Substitutions in a minibinder against a VOC domain-containing protein

The target is a VOC domain-containing protein from Bacillaceae.

Target sequence: MAFKIELFVIDLHQSIHFYQEILGCSLMKQGENSALFKNEDTFLLLTGESILDEDHYFKKRNLANKGVGVELILSVDDVNDHYEQITKVALGVIESPIKHQSWGATDFRVIDPDGYYIRLTSKG

Starting binder sequence: GLEALEKYLTPYQREIKEANREQYRRRLRRAARDHAGDPEEFRLWARAIREFFLRQRESLLRVAPREALARQ

Modelled complex:
């Protein structure tokens, strides 16, 4: 069984820049209306929302916030280095600043260009 | 601290798309709490949050370096 997450995005180019350059995710392949990222055994698919017809489930629900009730969790090797880089080049995407949690993890949270919520957290 | 927060809430929230105003206010209030003892750091975060919501086009994030935010 494999897990893949698909995000429908307003501007594919901007989202590719966010995930590749700002978050450091690995772009595996890119199509005209999609981009596939692979990080270890996880796949993230970005799809331009312009391909959705007017009757699509997400078109009718786009008046609500995207990703409500979902948090994407990205486990990274050096969460402090990620935080420093992002604060330097894109401070405004940080929704929740870095904290060392009482259970041992170090994490922070960002918002992508479409409003999808992402936690960057330490491994183990 | 609350007076600095009110500056960014009262005059600037009207520039933000209505659908995003609650999130804008939430982020500002958190920044005010997190940086209550550091007004300069709050101001950097408040400007970054405002720039994030003031996209020139809806699909683009405004990316501003920390040094540029400090000069505003």
């Amino acid at each position: 069984m494999a897990f893949k997450i698909e995000l429908f995005v307003i501007d594919l180019h901007q989202s590719i820049h966010f995930y590749q350059e700002i978050l450091g995710c690995s772009l595996m392949k890119q199509g005209e209306n999609s981009a596939l990222f692979k990080n270890e055994d996880t796949f993230l698919l970005l799809t331009g929302e312009s391909i959705l017809d007017e009757d699509h489930y997400f078109k009718k629900r786009n008046l609500a916030n995207k990703g409500v009730g979902v948090e994407l969790i990205l486990s990274v090797d050096d969460v402090n280095d990620h935080y420093e880089q992002i604060t330097k080049v894109a401070l405004g995407v940080i929704e929740s600043p870095i904290k060392h949690q009482s259970w041992g993890a170090t994490d922070f949270r960002v918002i992508d260009p479409d409003g999808y919520y992402i936690r960057l957290t330490s491994k183990g | 601290g609350l007076e600095a927060l009110e500056k960014y809430l009262t005059p600037y929230q009207r520039e933000i798309k209505e659908a995003n105003r609650e999130q804008y206010r939430r982020r500002l209030r958190r920044a005010a709490r997190d940086h209550a003892g550091d007004p300069e750091e709050f101001r950097l975060w408040a400007r970054a949050i405002r720039e994030f919501f003031l996209r020139q086009r809806e699909s683009l994030l405004r990316v501003a370096p920390r040094e540029a935010l400090a000069r505003q």

Every structure and binding outcome here comes from prediction, and none has been measured.

1. Were the binder to take on S59Q, the predicted result would be essentially no change in binding. The substitution lengthens a polar side chain on helix 3, but neither version settles into a reliable position on the target, so there are no contacts to compare. The starting design remains the parent, meaning the best design so far, on which the next round builds.

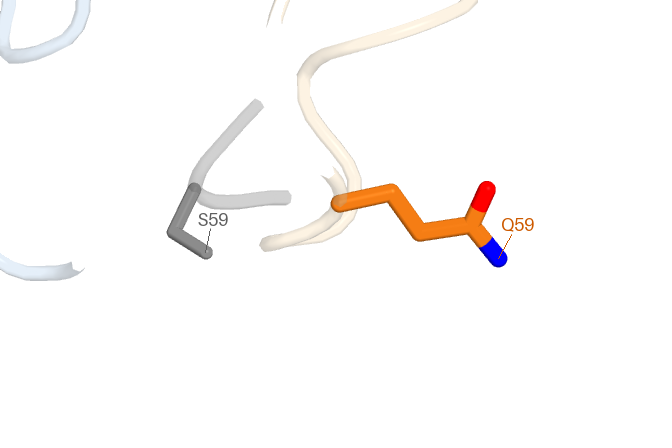
S59Q, with the old binder laid onto the new pose, the old side chain gray and the new one orange; target residues, blue in close-ups, are too distant to be drawn here. Here and below, any dashes link polar atoms that lie close in one sampled model; some don't hold up in repeat predictions, and the text doesn't count them.

2. The binder carrying L44T is predicted to roughly match the parent in binding the target. A leucine on helix 3 becomes a smaller, more polar residue, and the binder's placement stays uncertain. The substitution is not kept.

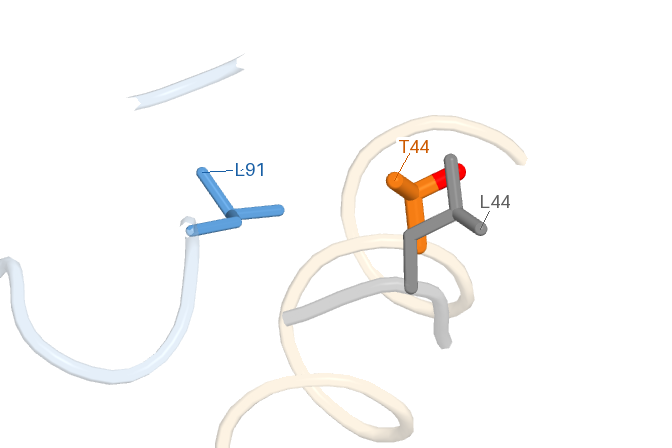
L44T, with target residue L91.

3. As a result of N20R, a large amount of predicted affinity is gained. The binder now adopts a well-defined pose, in which R20 on helix 2 hydrogen bonds to the backbone of target P113. Arginine reaches much farther than asparagine and is a good donor to backbone carbonyls, which plausibly helps fix the helix in place. The N20R design becomes the parent.

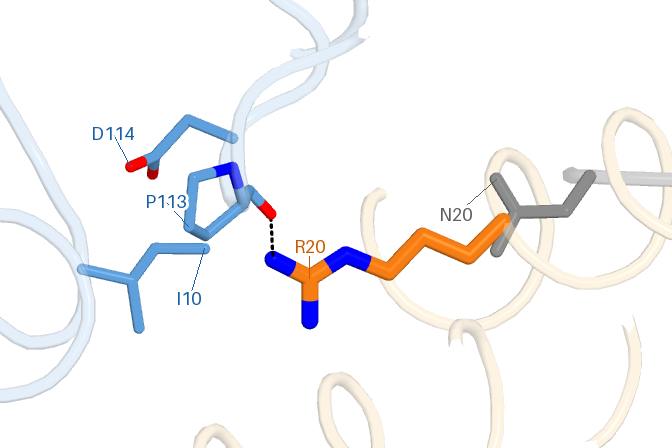
N20R, with target residues I10, P113 and D114.

4. With E22R and L44K in place, the binder is predicted to outperform the parent. Position 22 on helix 2 makes no lasting contact with the target as either glutamate or arginine. Position 44 lies against target L91 before and after, presumably because the hydrocarbon stem of lysine can stand in for leucine. The contacts do not explain the gain, and neither substitution can be credited alone. Both are carried forward.

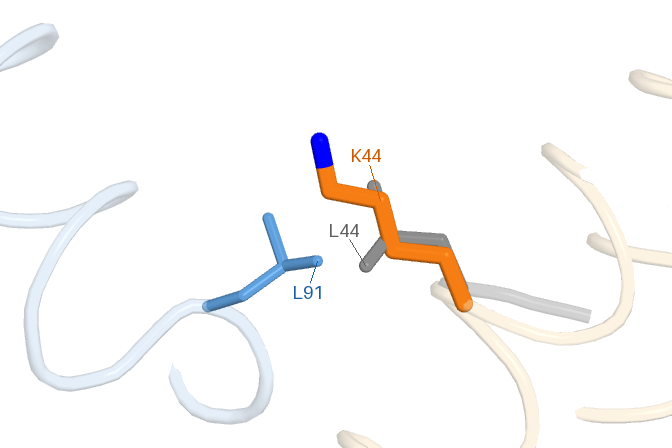
L44K, with target residue L91.

5. Were the parent to take on S59H, the expected result would be a loss of binding. In the parent, S59 hydrogen bonds to target D11 and Q14. Histidine keeps those bonds and also presses against the same residues. The added contact brings no benefit, perhaps because the ring crowds a polar spot that a small hydroxyl already fits. S59 stays.

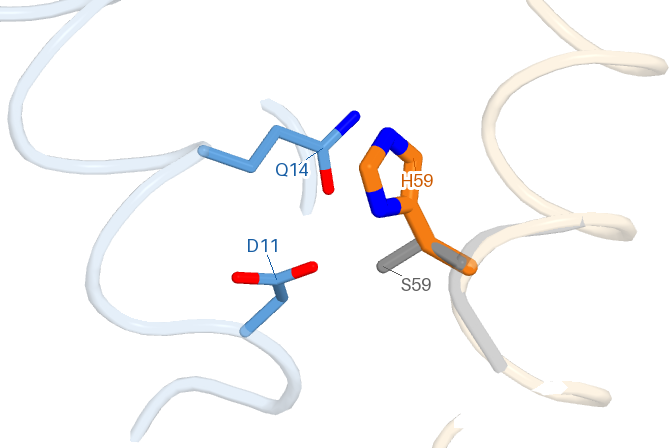
S59H, with target residues D11 and Q14.

6. This round's binder carries F53Y and is predicted to outperform the parent in binding the target. The substitution adds a hydroxyl to an aromatic ring on helix 3. Neither residue touches the target consistently, so the contacts offer no explanation, although an effect on the binder's own fold is possible. Y53 joins R20, R22 and K44 in the parent.

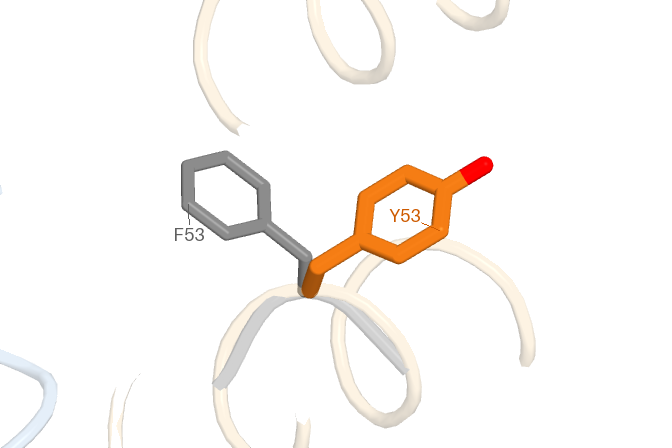
F53Y, with no target residue near enough to be drawn.

7. As a result of R27P, much of the predicted affinity is lost. The parent's R27, on helix 2, hydrogen bonds to the backbone of target G92 and I94 and rests against target I111. With proline, the binder no longer has a dependable pose. Proline cannot donate those bonds and tends to break helices, and either effect could contribute. The parent is retained.

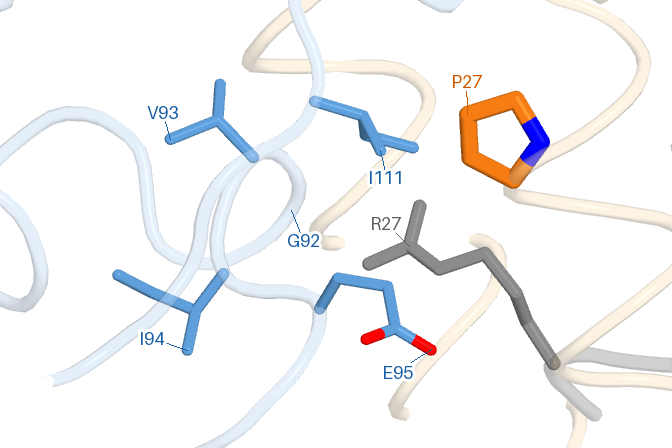
R27P, with the variant laid onto the earlier design's pose beside target residues G92, V93, I94, E95 and I111.

8. With R55P in place, the binder falls far below the parent in modelled binding. Position 55 only grazes target Q14 as either residue, so a lost contact does not account for the drop. The likelier cause is that proline distorts helix 3, which has to present nearby residues such as S59 to the target. The substitution is discarded.

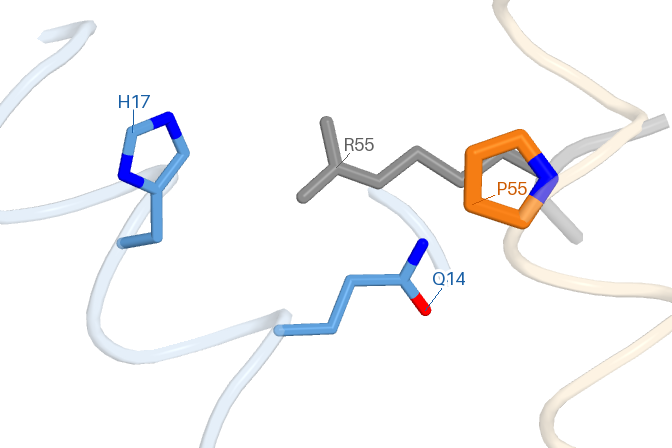
R55P, with target residues Q14 and H17.

9. Were the binder to take on R20W and R27W, the predicted result would be a large loss of binding. In the current parent, R20 forms a salt bridge with target D114 as well as its bond to the P113 backbone. The tryptophans give up the polar contacts of both arginines, and the binder moves to a different pose. There, W20 hydrogen bonds to the backbone of target K88 and lies against V89 and L91, while W27 meets target H17, E21, I22 and V89. These largely nonpolar contacts appear to be a poor exchange for the original arrangement, though the share of each substitution is unknown. Neither is kept.

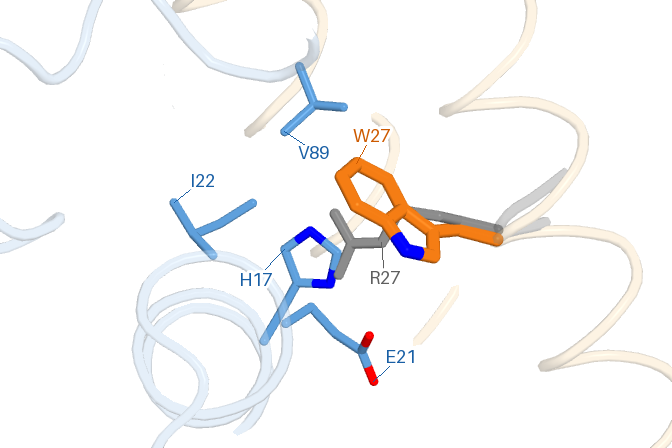
R27W, with the old binder laid onto the new pose beside target residues H17, E21, I22 and V89.

10. The variant carrying I16W and R20E is predicted to underperform the parent by a wide margin. On helix 2, I16 contacts target K66, whereas W16 lies against target I10 and A64. E20 makes no persistent contact, and its negative charge may be repelled by target D114, the former partner of R20. Elsewhere, binder R62 gains a salt bridge with target D11, but binder Y12 loses its packing against target E49, S59 its hydrogen bond to target D11, and E67 its contact with target S50. The disturbance spreads across both helices and cannot be assigned to one substitution. The parent stands.

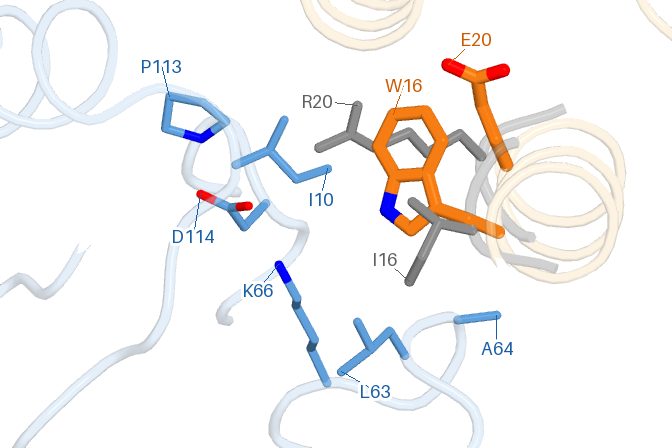
I16W and R20E, with target residues I10, L63, A64, K66, P113 and D114.

11. As a result of T10S, computed affinity toward the target is lost. Binder T10 sits in the loop before helix 2 and only brushes target E54, and serine has no stable contact at all. So faint a contact explains little, though the missing methyl group may matter to the shape of the loop. T10 is retained.

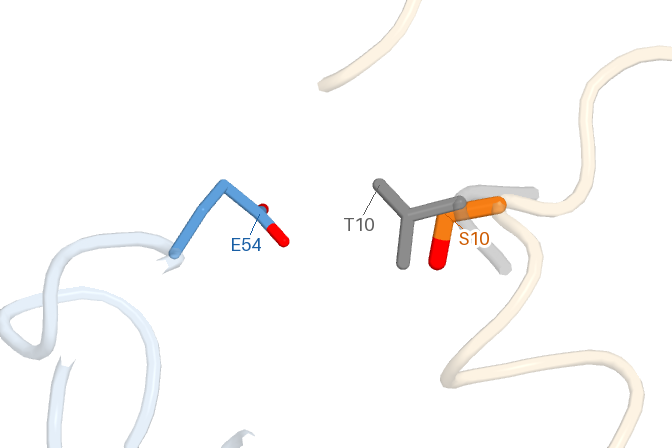
T10S, with target residue E54.

12. With A48G and R71F in place, the binder is expected to bind far less well than the parent. Both lie on helix 3. A48 sits against target L91, while glycine only skims target G92. Near the end of the chain, R71 has a marginal contact with target E54 that phenylalanine does not maintain. Binder R62 again gains a salt bridge with target D11, while binder Y12 and E67 come away from target K59 and S50, respectively. Glycine removes a packing methyl group and may loosen the helix, but its effect is not separated from that of R71F. Both are dropped.

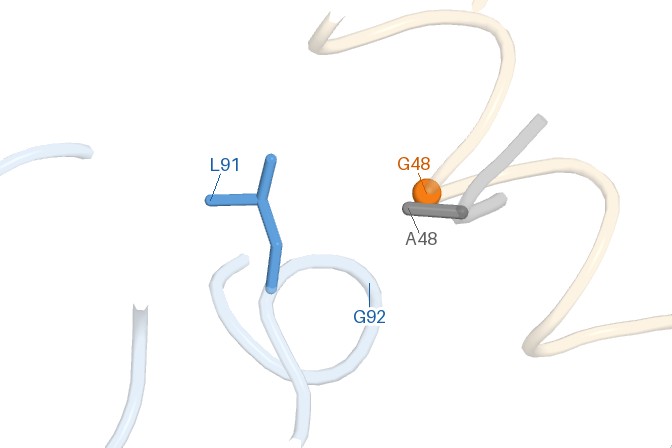
A48G, with target residues L91 and G92.

13. Were the parent to take on R55V, predicted binding would stay about the same. Valine, like arginine, makes only glancing contact with target Q14. The charge and length of this side chain therefore seem dispensable, which supports reading the loss in round 8 as an effect of proline on the backbone. The parent keeps R55.

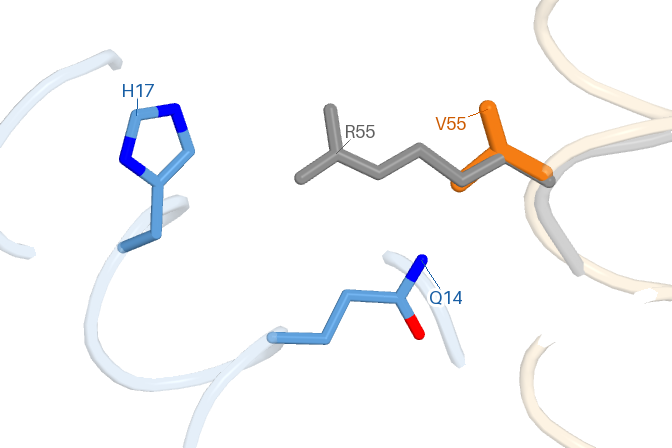
R55V, with target residues Q14 and H17.

14. The binder carrying R27Y falls far short of the parent in predicted binding. Tyrosine still lies against target I111 and also meets target E95, and binder I16 picks up a contact with target I10. The hydrogen bonds to the backbone of target G92 and I94, however, are gone. Since tyrosine fits a helix much more easily than proline, this round suggests that those bonds matter in themselves and that extra packing does not replace them. R27 stays.

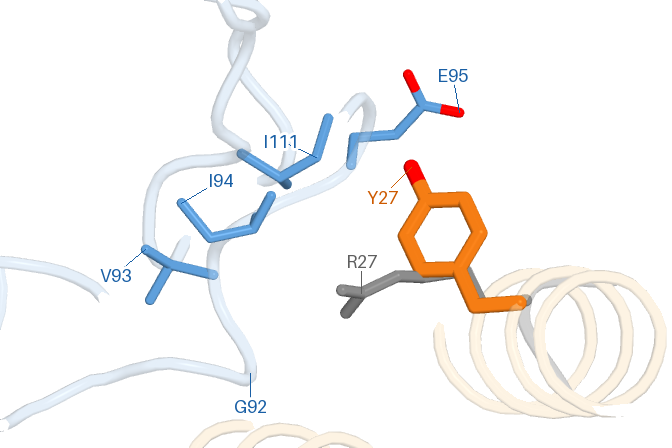
R27Y, with target residues G92, V93, I94, E95 and I111.

15. As a result of K44L and R55N, modelled affinity is neither clearly gained nor lost. The restored leucine contacts target L91 just as lysine does, and N55 remains at the fringe of target Q14. Both positions appear tolerant. This hints that E22R mattered in round 4, although that substitution is not tested alone. The parent is unchanged.

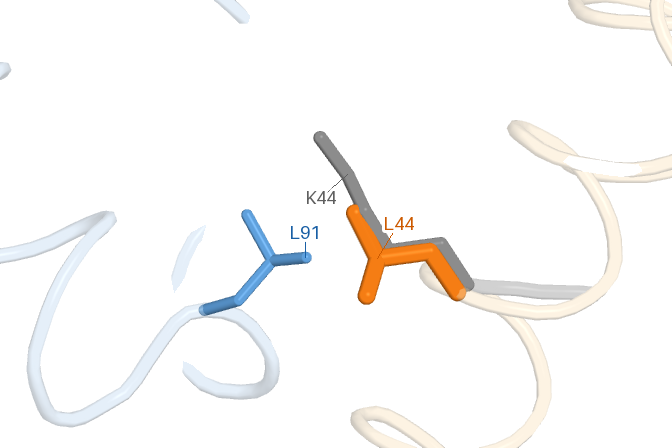
K44L, with target residue L91.

16. With R20N and K44L in place, the binder is predicted to roughly match the parent. L44 keeps the contact with target L91, but N20 gives up both the hydrogen bond to target P113 and the salt bridge with target D114. The contacts do not explain why this costs so little after the large gain in round 3. The variant differs from the start only by E22R and F53Y, so those substitutions together may support binding well enough to make R20 dispensable. The parent is retained.

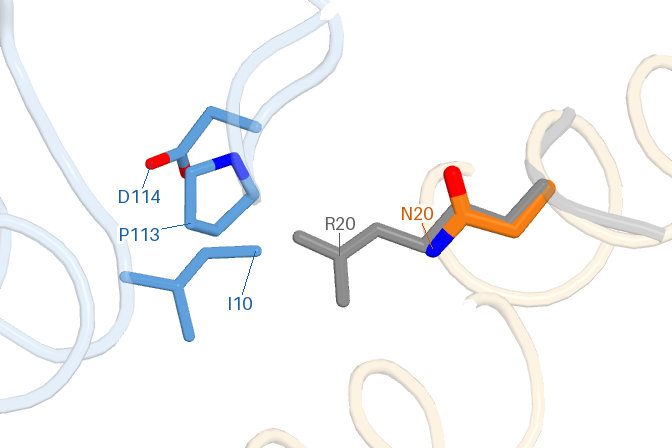
R20N, with target residues I10, P113 and D114.

The best design overall is the parent established in round 6, carrying N20R, E22R, L44K and F53Y. It has a confidently modelled interface and is predicted to bind far better than the start.

Final binder sequence: GLEALEKYLTPYQREIKEARRRQYRRRLRRAARDHAGDPEEFRKWARAIREFYLRQRESLLRVAPREALARQ

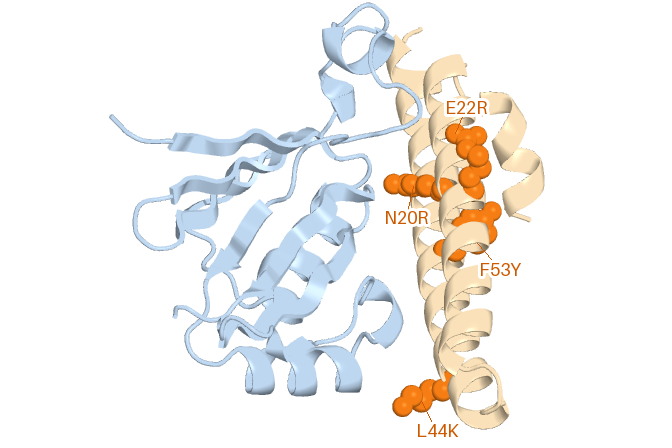
The whole final complex, with the target pale blue, the binder pale orange and the side chains that differ from the start shown as orange spheres.

Against this target, the predictions favor a helix 2 that offers long, positively charged hydrogen bond donors to exposed backbone and acidic side chains. The clearest case is binder R27, which bonds to the backbone of target G92 and I94. Binder R30 engages target E95, and R20 engages target P113 and D114, helping greatly in the starting design but appearing optional later. Earlier on the same helix, Y12 hydrogen bonds to target E49 and, with E15, I16 and A19, covers target K59, L63, A64 and K66.

On helix 3, the modelled interface relies on nonpolar surface. Binder W45, A48, F52 and either lysine or leucine at 44 cover the target patch formed by L91 to I94 and I111, while binder L60 and V63 meet target I10. Among the polar residues, binder Q56 bonds to the backbone of target P113, E67 rests against target S50, and a small serine at 59 suits target D11 and Q14 better than histidine does. Many of these positions were never varied, so their roles rest on the predicted structure alone.

The predictions also favor keeping binder Y53, T10 and, less certainly, R22, despite their having little or no target contact, while position 55 accepts arginine, valine or asparagine. They disfavor proline within either binding helix and an aromatic ring in place of R27. Glutamate or tryptophan at 20, tryptophan at 16, glycine at 48 and phenylalanine at 71 also merit caution, although each appears only as part of a pair.